The surface our binder covers is an exposed stretch of beta sheet, with loops along its rim, on a putative quinol monooxygenase from an unclassified Sulfitobacter. Aromatic and aliphatic side chains fill the middle, and charged ones line the edge.

Here is the target: MTAIVAIARILPRHGQFDHVLAAVEKLADESRRETGCDRYEVYLSAASGQDILIHEIWRSAADLKAHGQTPHVALFKTAISSCAEVEVDKFPQAQRL

And here is the starting minibinder, 63 residues long: VADDEERRRRALVAPILGELERALAAAAERGDEEEAEQLRRPIDRVLRFFLPRDDFAEFFRSQ

In silico complex, binder last:
């Protein structure tokens, strides 16, 4: 099948931004090293204060599944479990016509 | 200085929105109304993340 796009929004709870951002940066560093990762970019909101957005492109659904099973994703989830809300949207990448 | 950051945000959002718009068009072509509806949420989230007020969202719509 085709590549998968993921859009993750991470919403740190009050007072947790620096901790959550550090965890996100560590997650991003490890995720970019995965063979199946074509894009993993972290964005900080300049206007709304504390939201973090991650734009991810994975070569296949299997590679995205493998990403979700890595130790660095497990460590991330543990590090932020009481510190942030996470919203993820996934969709197939469409080819340009 | 603030104008420079706005230009950077707009340049960053355009490729992400392009991916979302192409995914929406592809879902519509397949008749997949459930996927098309589910794509509204990430489109809204990306717009609200990068464009903090209606002024910037209106500007992008005019492009």
């Amino acid at each position: 099948m085709t590549a998968i796009v993921a859009i993750a929004r991470i919403l740190p709870r009050h007072g947790q931004f620096d901790h959550v951002l550090a965890a996100v940066e560590k997650l991003a560093d490890e995720s970019r090293r995965e063979t199946g990762c074509d894009r993993y970019e972290v964005y900080l909101s300049a206007a709304s204060g504390q939201d973090i957005l991650i734009h991810e492109i994975w070569r296949s659904a299997a590679d995205l599944k493998a990403h979700g099973q890595t130790p660095h994703v497990a460590l991330f989830k543990t590090a932020i479990s009481s510190c942030a809300e996470v919203e993820v949207d996934k969709f197939p990448q469409a080819q340009r016509l | 200085v603030a104008d420079d950051e706005e230009r950077r945000r707009r340049a960053l959002v355009a490729p992400i929105l392009g991916e979302l718009e192409r995914a929406l068009a592809a879902a519509a072509e397949r008749g997949d109304e459930e996927e098309a509806e589910q794509l509204r949420r990430p489109i809204d989230r990306v717009l609200r993340f990068f464009l903090p007020r209606d002024d910037f969202a209106e500007f992008f719509r005019s492009q």

Every structure and binding effect I describe is a prediction, and none has been measured. Two binder helices lie across the sheet. Each mutant is built from the current lead, initially the starting design, and compared with it. Edited residues always belong to the binder, and the partners they touch to the target.

We begin with phenylalanine in place of Leu12, glutamine in place of Leu39 and methionine in place of Pro42. The old residues rest on target Tyr43, Phe91 and Asp89, respectively. The modelled interaction gets weaker, and no reliable bound structure emerges. Trading a hydrophobic neighbor of Phe91 for a polar one may contribute, but the edits are confounded.

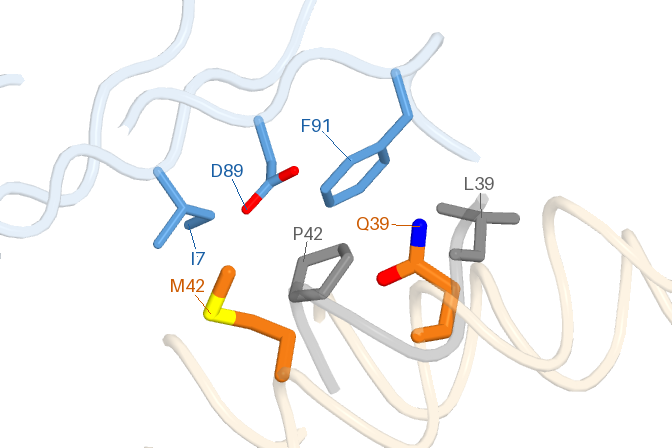
Methionine in place of Pro42 and glutamine in place of Leu39, old side chains gray and new ones orange, with target Ile7, Asp89 and Phe91 in blue. Only one of the repeated predictions is pictured each time, with dashes for its possible hydrogen bonds; the discussion ignores those that don't recur across predictions.

Now take glutamine in place of Leu20, isoleucine in place of both Glu35 and Val46, and alanine in place of Pro42. Leu20 meets target Phe91, Val46 meets Ile7, Pro42 meets Asp89, and Glu35 grazes Pro92. The calculation strongly disfavors this mutant and cannot place it with confidence. One suspect is the amide at position 20, in hydrophobic surroundings.

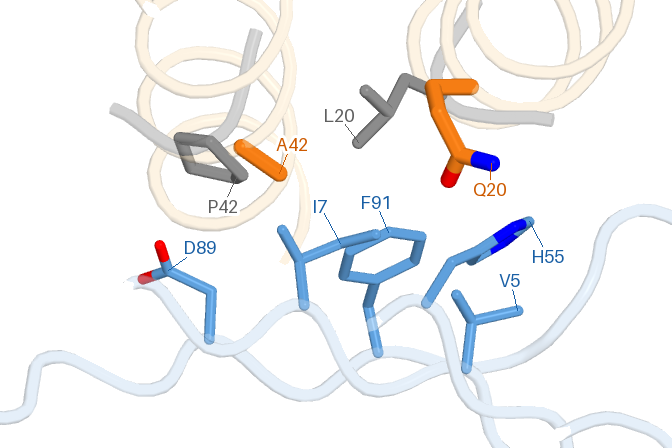
Glutamine in place of Leu20 and alanine in place of Pro42, near target Ile7, Asp89 and Phe91.

Next come tyrosine in place of Arg22, valine in place of both Glu35 and Arg45, and lysine in place of Phe50. Arg22 lies against target Arg96, Arg45 forms salt bridges with Glu87 and Asp89, and Phe50 covers Tyr43 and Leu53. The set is expected to hurt badly. Its geometry is uncertain, but valine cannot make salt bridges, and lysine probably suits a hydrophobic patch poorly.

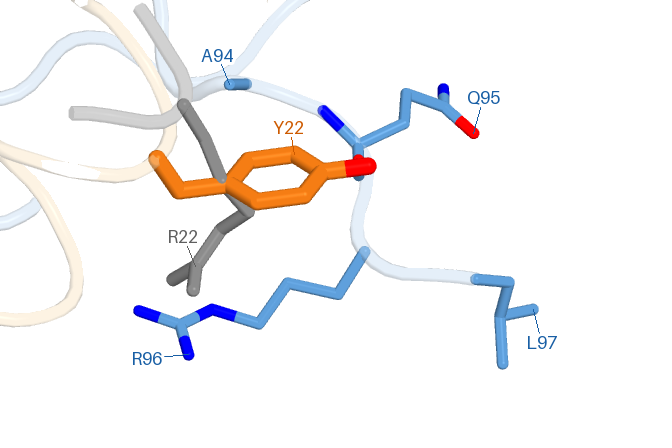
Tyrosine in place of Arg22, beside target Ala94, Arg96 and Leu97.

Consider glutamine in place of Arg22, lysine in place of Pro42 and alanine in place of Phe49. The first two old residues touch target Arg96 and Asp89, while Phe49 nestles among Tyr43, Leu44, Ser45, Asp51, Ile52 and Leu53. This mutant is predicted to be deleterious. Without a dependable pose, I can only infer that alanine leaves the ring's niche empty.

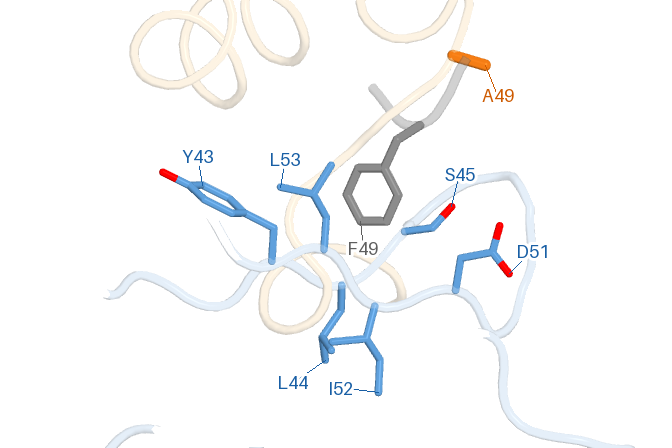
Alanine in place of Phe49, laid onto the earlier design's pose, among target Tyr43, Ser45, Ile52 and Leu53.

What about asparagine in place of the binder's Arg9, which leans on target Ala46? The edit is predicted to be neutral and is not kept. The shorter side chain hardly reaches Ala46, suggesting that this rim contact contributes little.

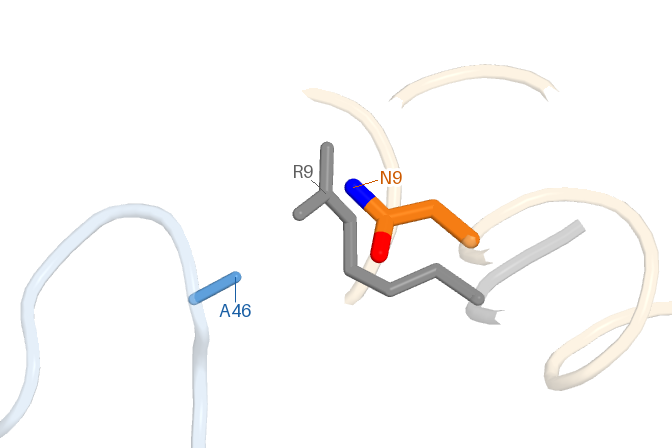
Asparagine in place of binder Arg9, next to target Ala46.

Another mutant has phenylalanine in place of Leu20 and isoleucine in place of both Phe50 and Pro52. Leu20 touches target Phe91, Phe50 touches Tyr43 and Leu53, and Pro52, in a loop, brushes Ala47. The modelled interaction gets much weaker, with no trustworthy placement. All the replacements are hydrophobic, so side-chain shape or loop geometry may be the issue.

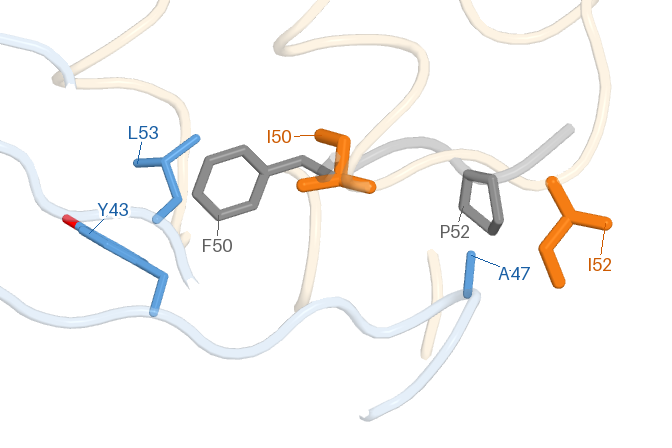
Isoleucine in place of Phe50 and Pro52, with target Tyr43, Ala47 and Leu53.

Try lysine in place of Arg22, valine in place of Ala23, alanine in place of Glu35 and phenylalanine in place of Arg41. The originals face target Arg96, Phe91, Pro92 and Asp89, the last through a salt bridge. These edits are heavily disfavored by the calculation, and the complex is unresolved. Crowding at Phe91 and the lost charge pair are both plausible causes.

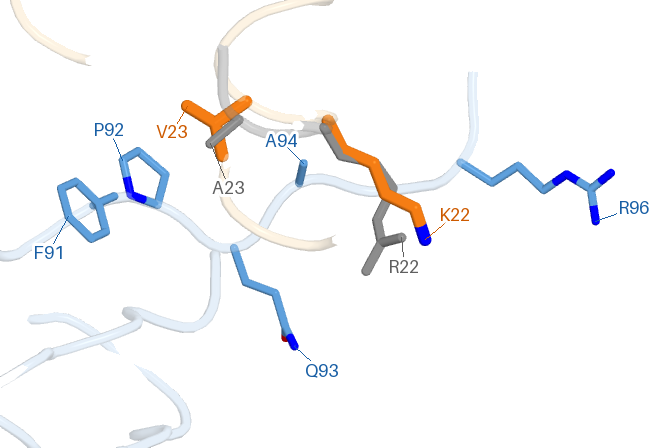
Valine in place of Ala23 and lysine in place of Arg22, near target Phe91, Gln93 and Arg96.

Now we see methionine in place of Pro42 alone, where the second helix passes over target Asp89. The modelled interaction gets stronger, and this becomes the current lead. Methionine keeps Asp89 and also reaches Phe91. Elsewhere, binder Phe49 gains a backbone hydrogen bond to target Ser45, though binder Arg45 loses its bridge to Glu87. A long hydrophobic side chain probably fills space, and removing proline may relax the helix. The first mutant's loss therefore likely involves its other edits.

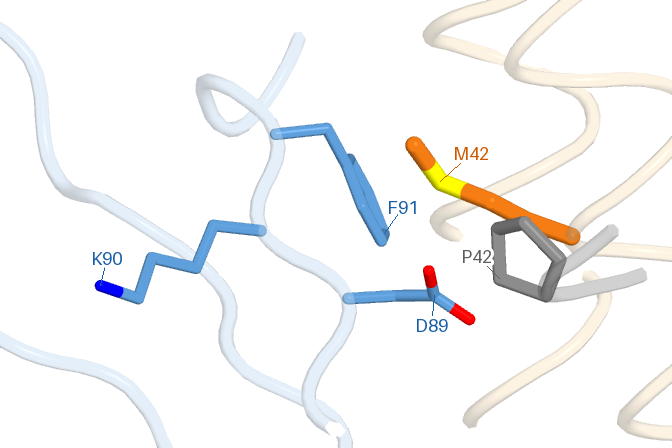
Methionine in place of Pro42, with target Asp89, Lys90 and Phe91.

On the first helix, we have isoleucine in place of Leu12 and glutamine in place of Glu19. In the current lead, Leu12 sits on target Tyr43, and Glu19 on Val5 and Phe91. The pair is expected to help, and both edits are carried forward. Those contacts persist, and Gln19 hydrogen-bonds to target His55. A neutral amide may tolerate this hydrophobic setting better than a carboxylate, although neither edit is tested alone.

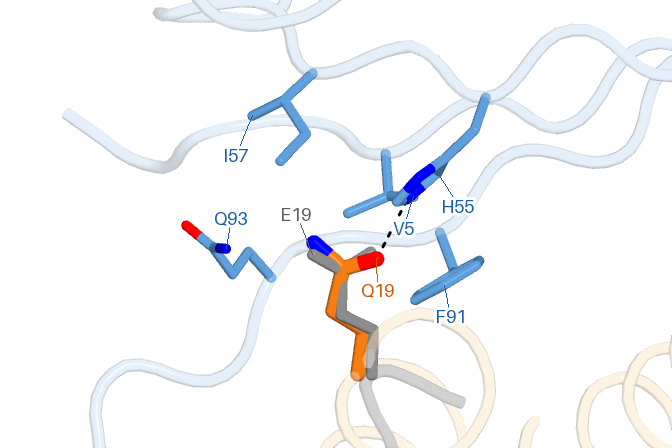
Glutamine in place of Glu19, among target Val5, His55 and Phe91.

Take tyrosine in place of Phe49, with methionine in place of Glu35, proline in place of Arg53 and glutamate in place of Arg61. Phe49 occupies its niche, Glu35 skims target Pro92, and neither arginine has a lasting partner. The combination is predicted to be severely deleterious, and yields no clear binding mode. The niche may lack room for a hydroxyl, or the other edits may disturb the binder's fold.

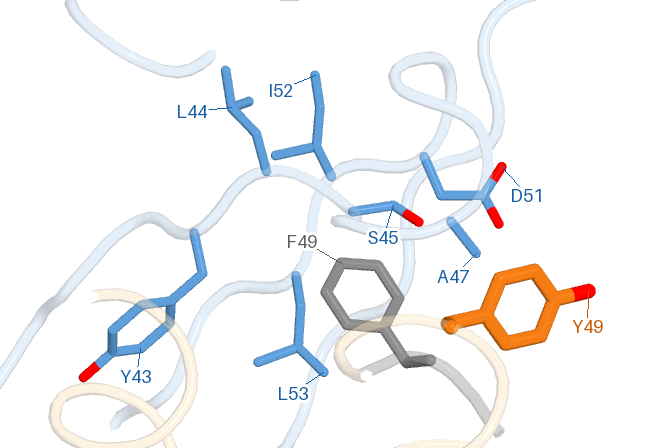
Tyrosine in place of Phe49, surrounded by target Tyr43, Ser45, Asp51 and Leu53.

Suppose we put proline in place of Ile12, against target Tyr43. The calculation disfavors it. Proline still touches Tyr43, but binder Arg9 leaves Ala46, while binder Ile16 gains Ile7. Lacking a backbone amide hydrogen, proline probably distorts the first helix.

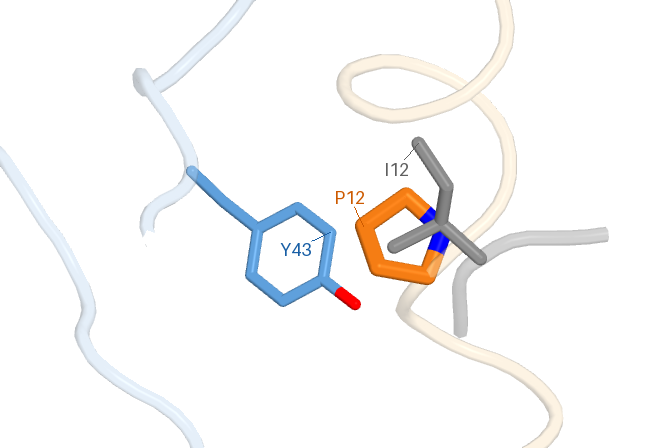
Proline in place of Ile12, beside target Tyr43.

Here is leucine in place of both Gln19 and Pro52, valine in place of Glu35 and tryptophan in place of Arg53. Gln19 bonds to target His55, whereas the others make glancing contact at most. The modelled interaction gets far weaker, and the pose is uncertain. Leucine cannot supply that hydrogen bond, which may be part of the cost.

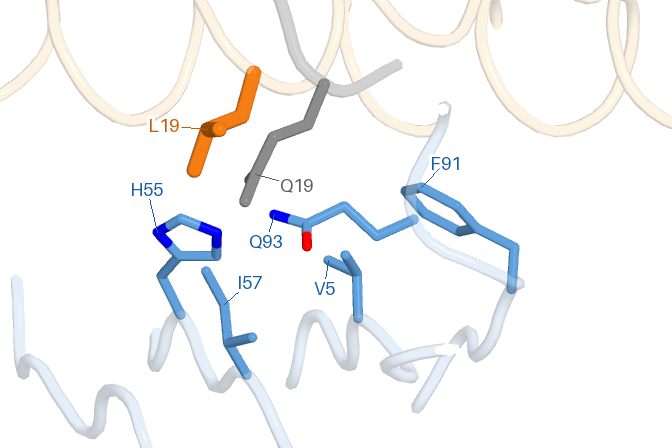
Leucine in place of Gln19, with target Val5, His55 and Phe91.

We turn to valine in place of Ile16, glutamine in place of Glu35 and lysine in place of Phe49. Ile16 rests on target His55, Glu35 is near Pro92, and Phe49 is in its niche by Leu53. This mutant is expected to hurt greatly and has no convincing docked arrangement. Burying a charge there could be costly. Every mutant replacing Phe49 has fared worse, though always with other edits present.

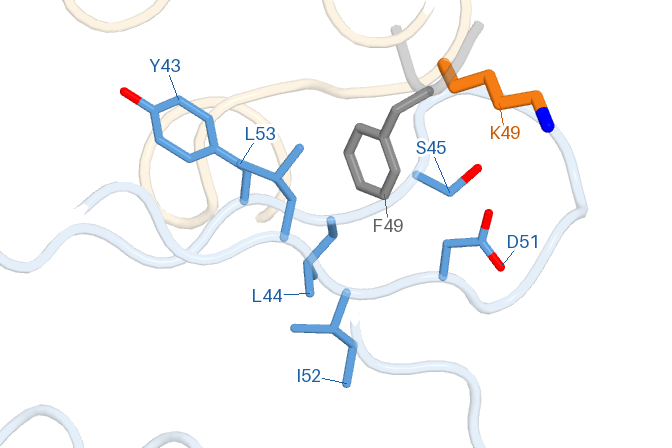
Lysine in place of Phe49, among target Tyr43, Asp51, Ile52 and Leu53.

How about isoleucine in place of Leu20, on target Phe91? The modelled interaction is essentially unchanged, so the current lead stays. Isoleucine touches Ile7 as well as Phe91, and the backbones of binder Phe49 and target Ala46 form a hydrogen bond. Extra contacts need not bring a predicted gain.

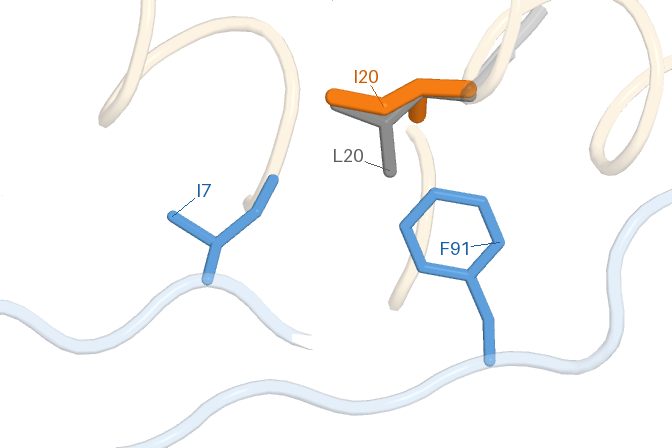
Isoleucine in place of Leu20, near target Ile7 and Phe91.

Next is proline in place of Glu5, which just reaches target Ala46, and aspartate in place of Leu39, which lies on Phe91. Together they are predicted to be deleterious. Pro5 has no steady partner, and Asp39 sits near the like charge of target Asp89. Binder Met42 loses Phe91, and binder Arg45 loses its bridge to Asp89. Repulsion and lost hydrophobic cover seem the likeliest explanation.

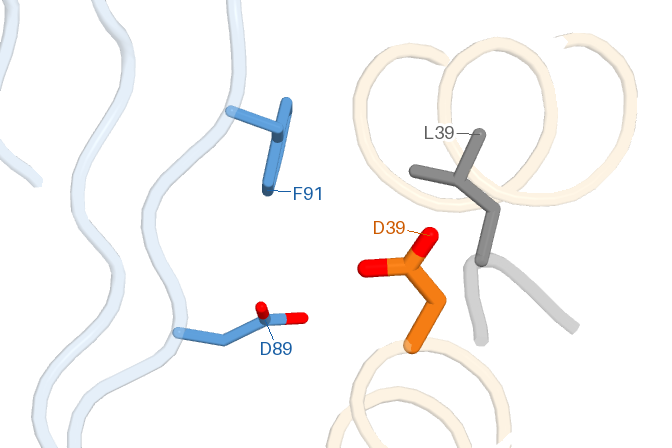
Aspartate in place of Leu39, with target Asp89 and Phe91.

Consider lysine in place of Arg45, which pairs with target Asp89 while lying against the target's own Arg9. The calculation shows no real preference, and the edit is set aside. Lysine keeps both the salt bridge and the positive neighbor, so either cation appears to serve.

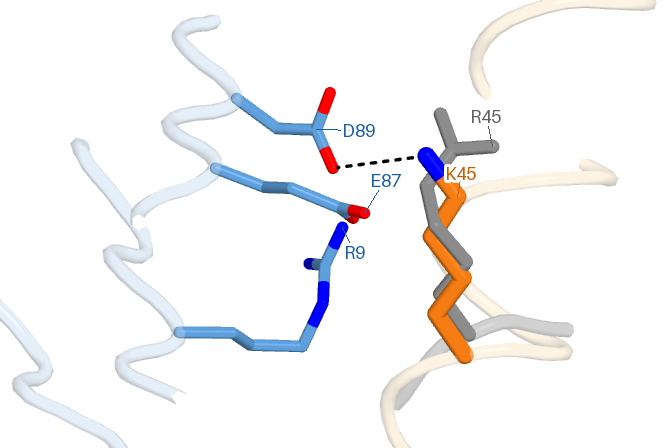
Lysine in place of Arg45, beside target Arg9, Glu87 and Asp89.

Back on the first helix, we try tryptophan in place of Ile12 and isoleucine in place of Ala23. The old residues rest on target Tyr43 and Phe91, respectively. The modelled interaction gets much weaker, leaving no reliable picture of the contacts. Both replacements are bulkier, so either could push the helix off the sheet.

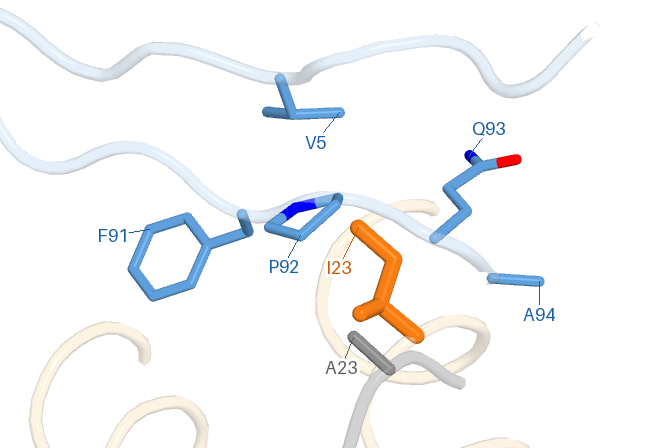
Isoleucine in place of Ala23, near target Val5, Phe91 and Gln93.

Now we have proline in place of Val1, isoleucine in place of Leu20 and phenylalanine in place of Glu35. Val1 has no consistent partner, Leu20 meets target Phe91, and Glu35 grazes Pro92. This mutant is favored by the calculation and becomes the current lead. Phe35 lies against both Phe91 and Pro92, Ile20 adds Ile7, and Pro1 stays free. Since Ile20 alone is predicted to be neutral, the new ring is a plausible source of the gain, but it is never isolated.

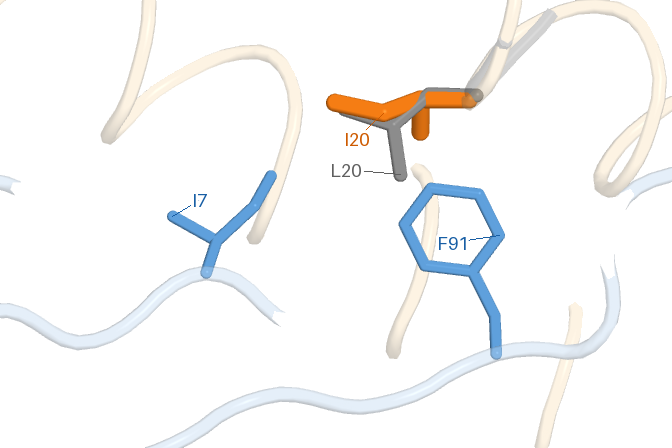
Isoleucine in place of Leu20, with target Ile7 and Phe91.

Take threonine in place of both Pro15 and Val46, lysine in place of Arg45 and phenylalanine in place of Leu51. Arg45 bridges to target Asp89 beside target Arg9, Val46 skims Ile7, and the other two make no lasting contact. The set is predicted to be beneficial, and all its edits are kept. Lys45 pairs with both Glu87 and Asp89 and clears target Arg9. Thr15 brushes His55, while Thr46 and Phe51 have no regular partner. Better charge pairing or a helix freed of proline may help, but lysine alone made no difference earlier, and no single edit can take the credit.

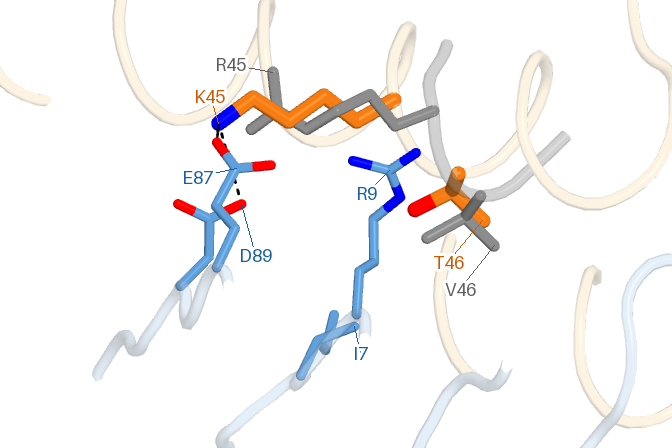
Lysine in place of Arg45 and threonine in place of Val46, with target Ile7, Arg9, Glu87 and Asp89.

That mutant is the best design overall, with a confidently predicted interface and a modelled interaction far stronger than at the start. It carries Pro1, Ile12, Thr15, Gln19, Ile20, Phe35, Met42, Lys45, Thr46 and Phe51.

Here is its sequence: PADDEERRRRAIVATILGQIERALAAAAERGDEEFAEQLRRMIDKTLRFFFPRDDFAEFFRSQ

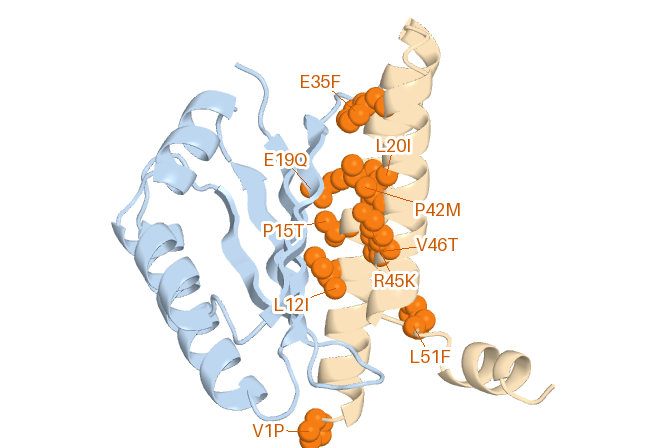
The whole final complex, target pale blue and binder pale orange, with side chains that differ from the start as orange spheres.

So what does this target want from a binder? The predictions favor hydrophobic cover over target Phe91, from leucine or isoleucine at binder position 20, a small Ala23, Phe35, Leu39 and the long side chain of Met42. Around target Tyr43 and His55, they favor aliphatic residues at binder positions 12 and 16 and a hydrogen-bonding glutamine at 19. They also favor keeping binder Phe49 in its niche by target Ser45 and Leu53, binder Phe50 over target Tyr43 and Leu53, and a cation at binder position 45 facing target Glu87 and Asp89.

They argue against proline at binder position 12 and, less certainly because these edits come in groups, against extra bulk at 12 or 23, polar or charged residues at 20, 39 or 50, and replacing the phenylalanine at 49.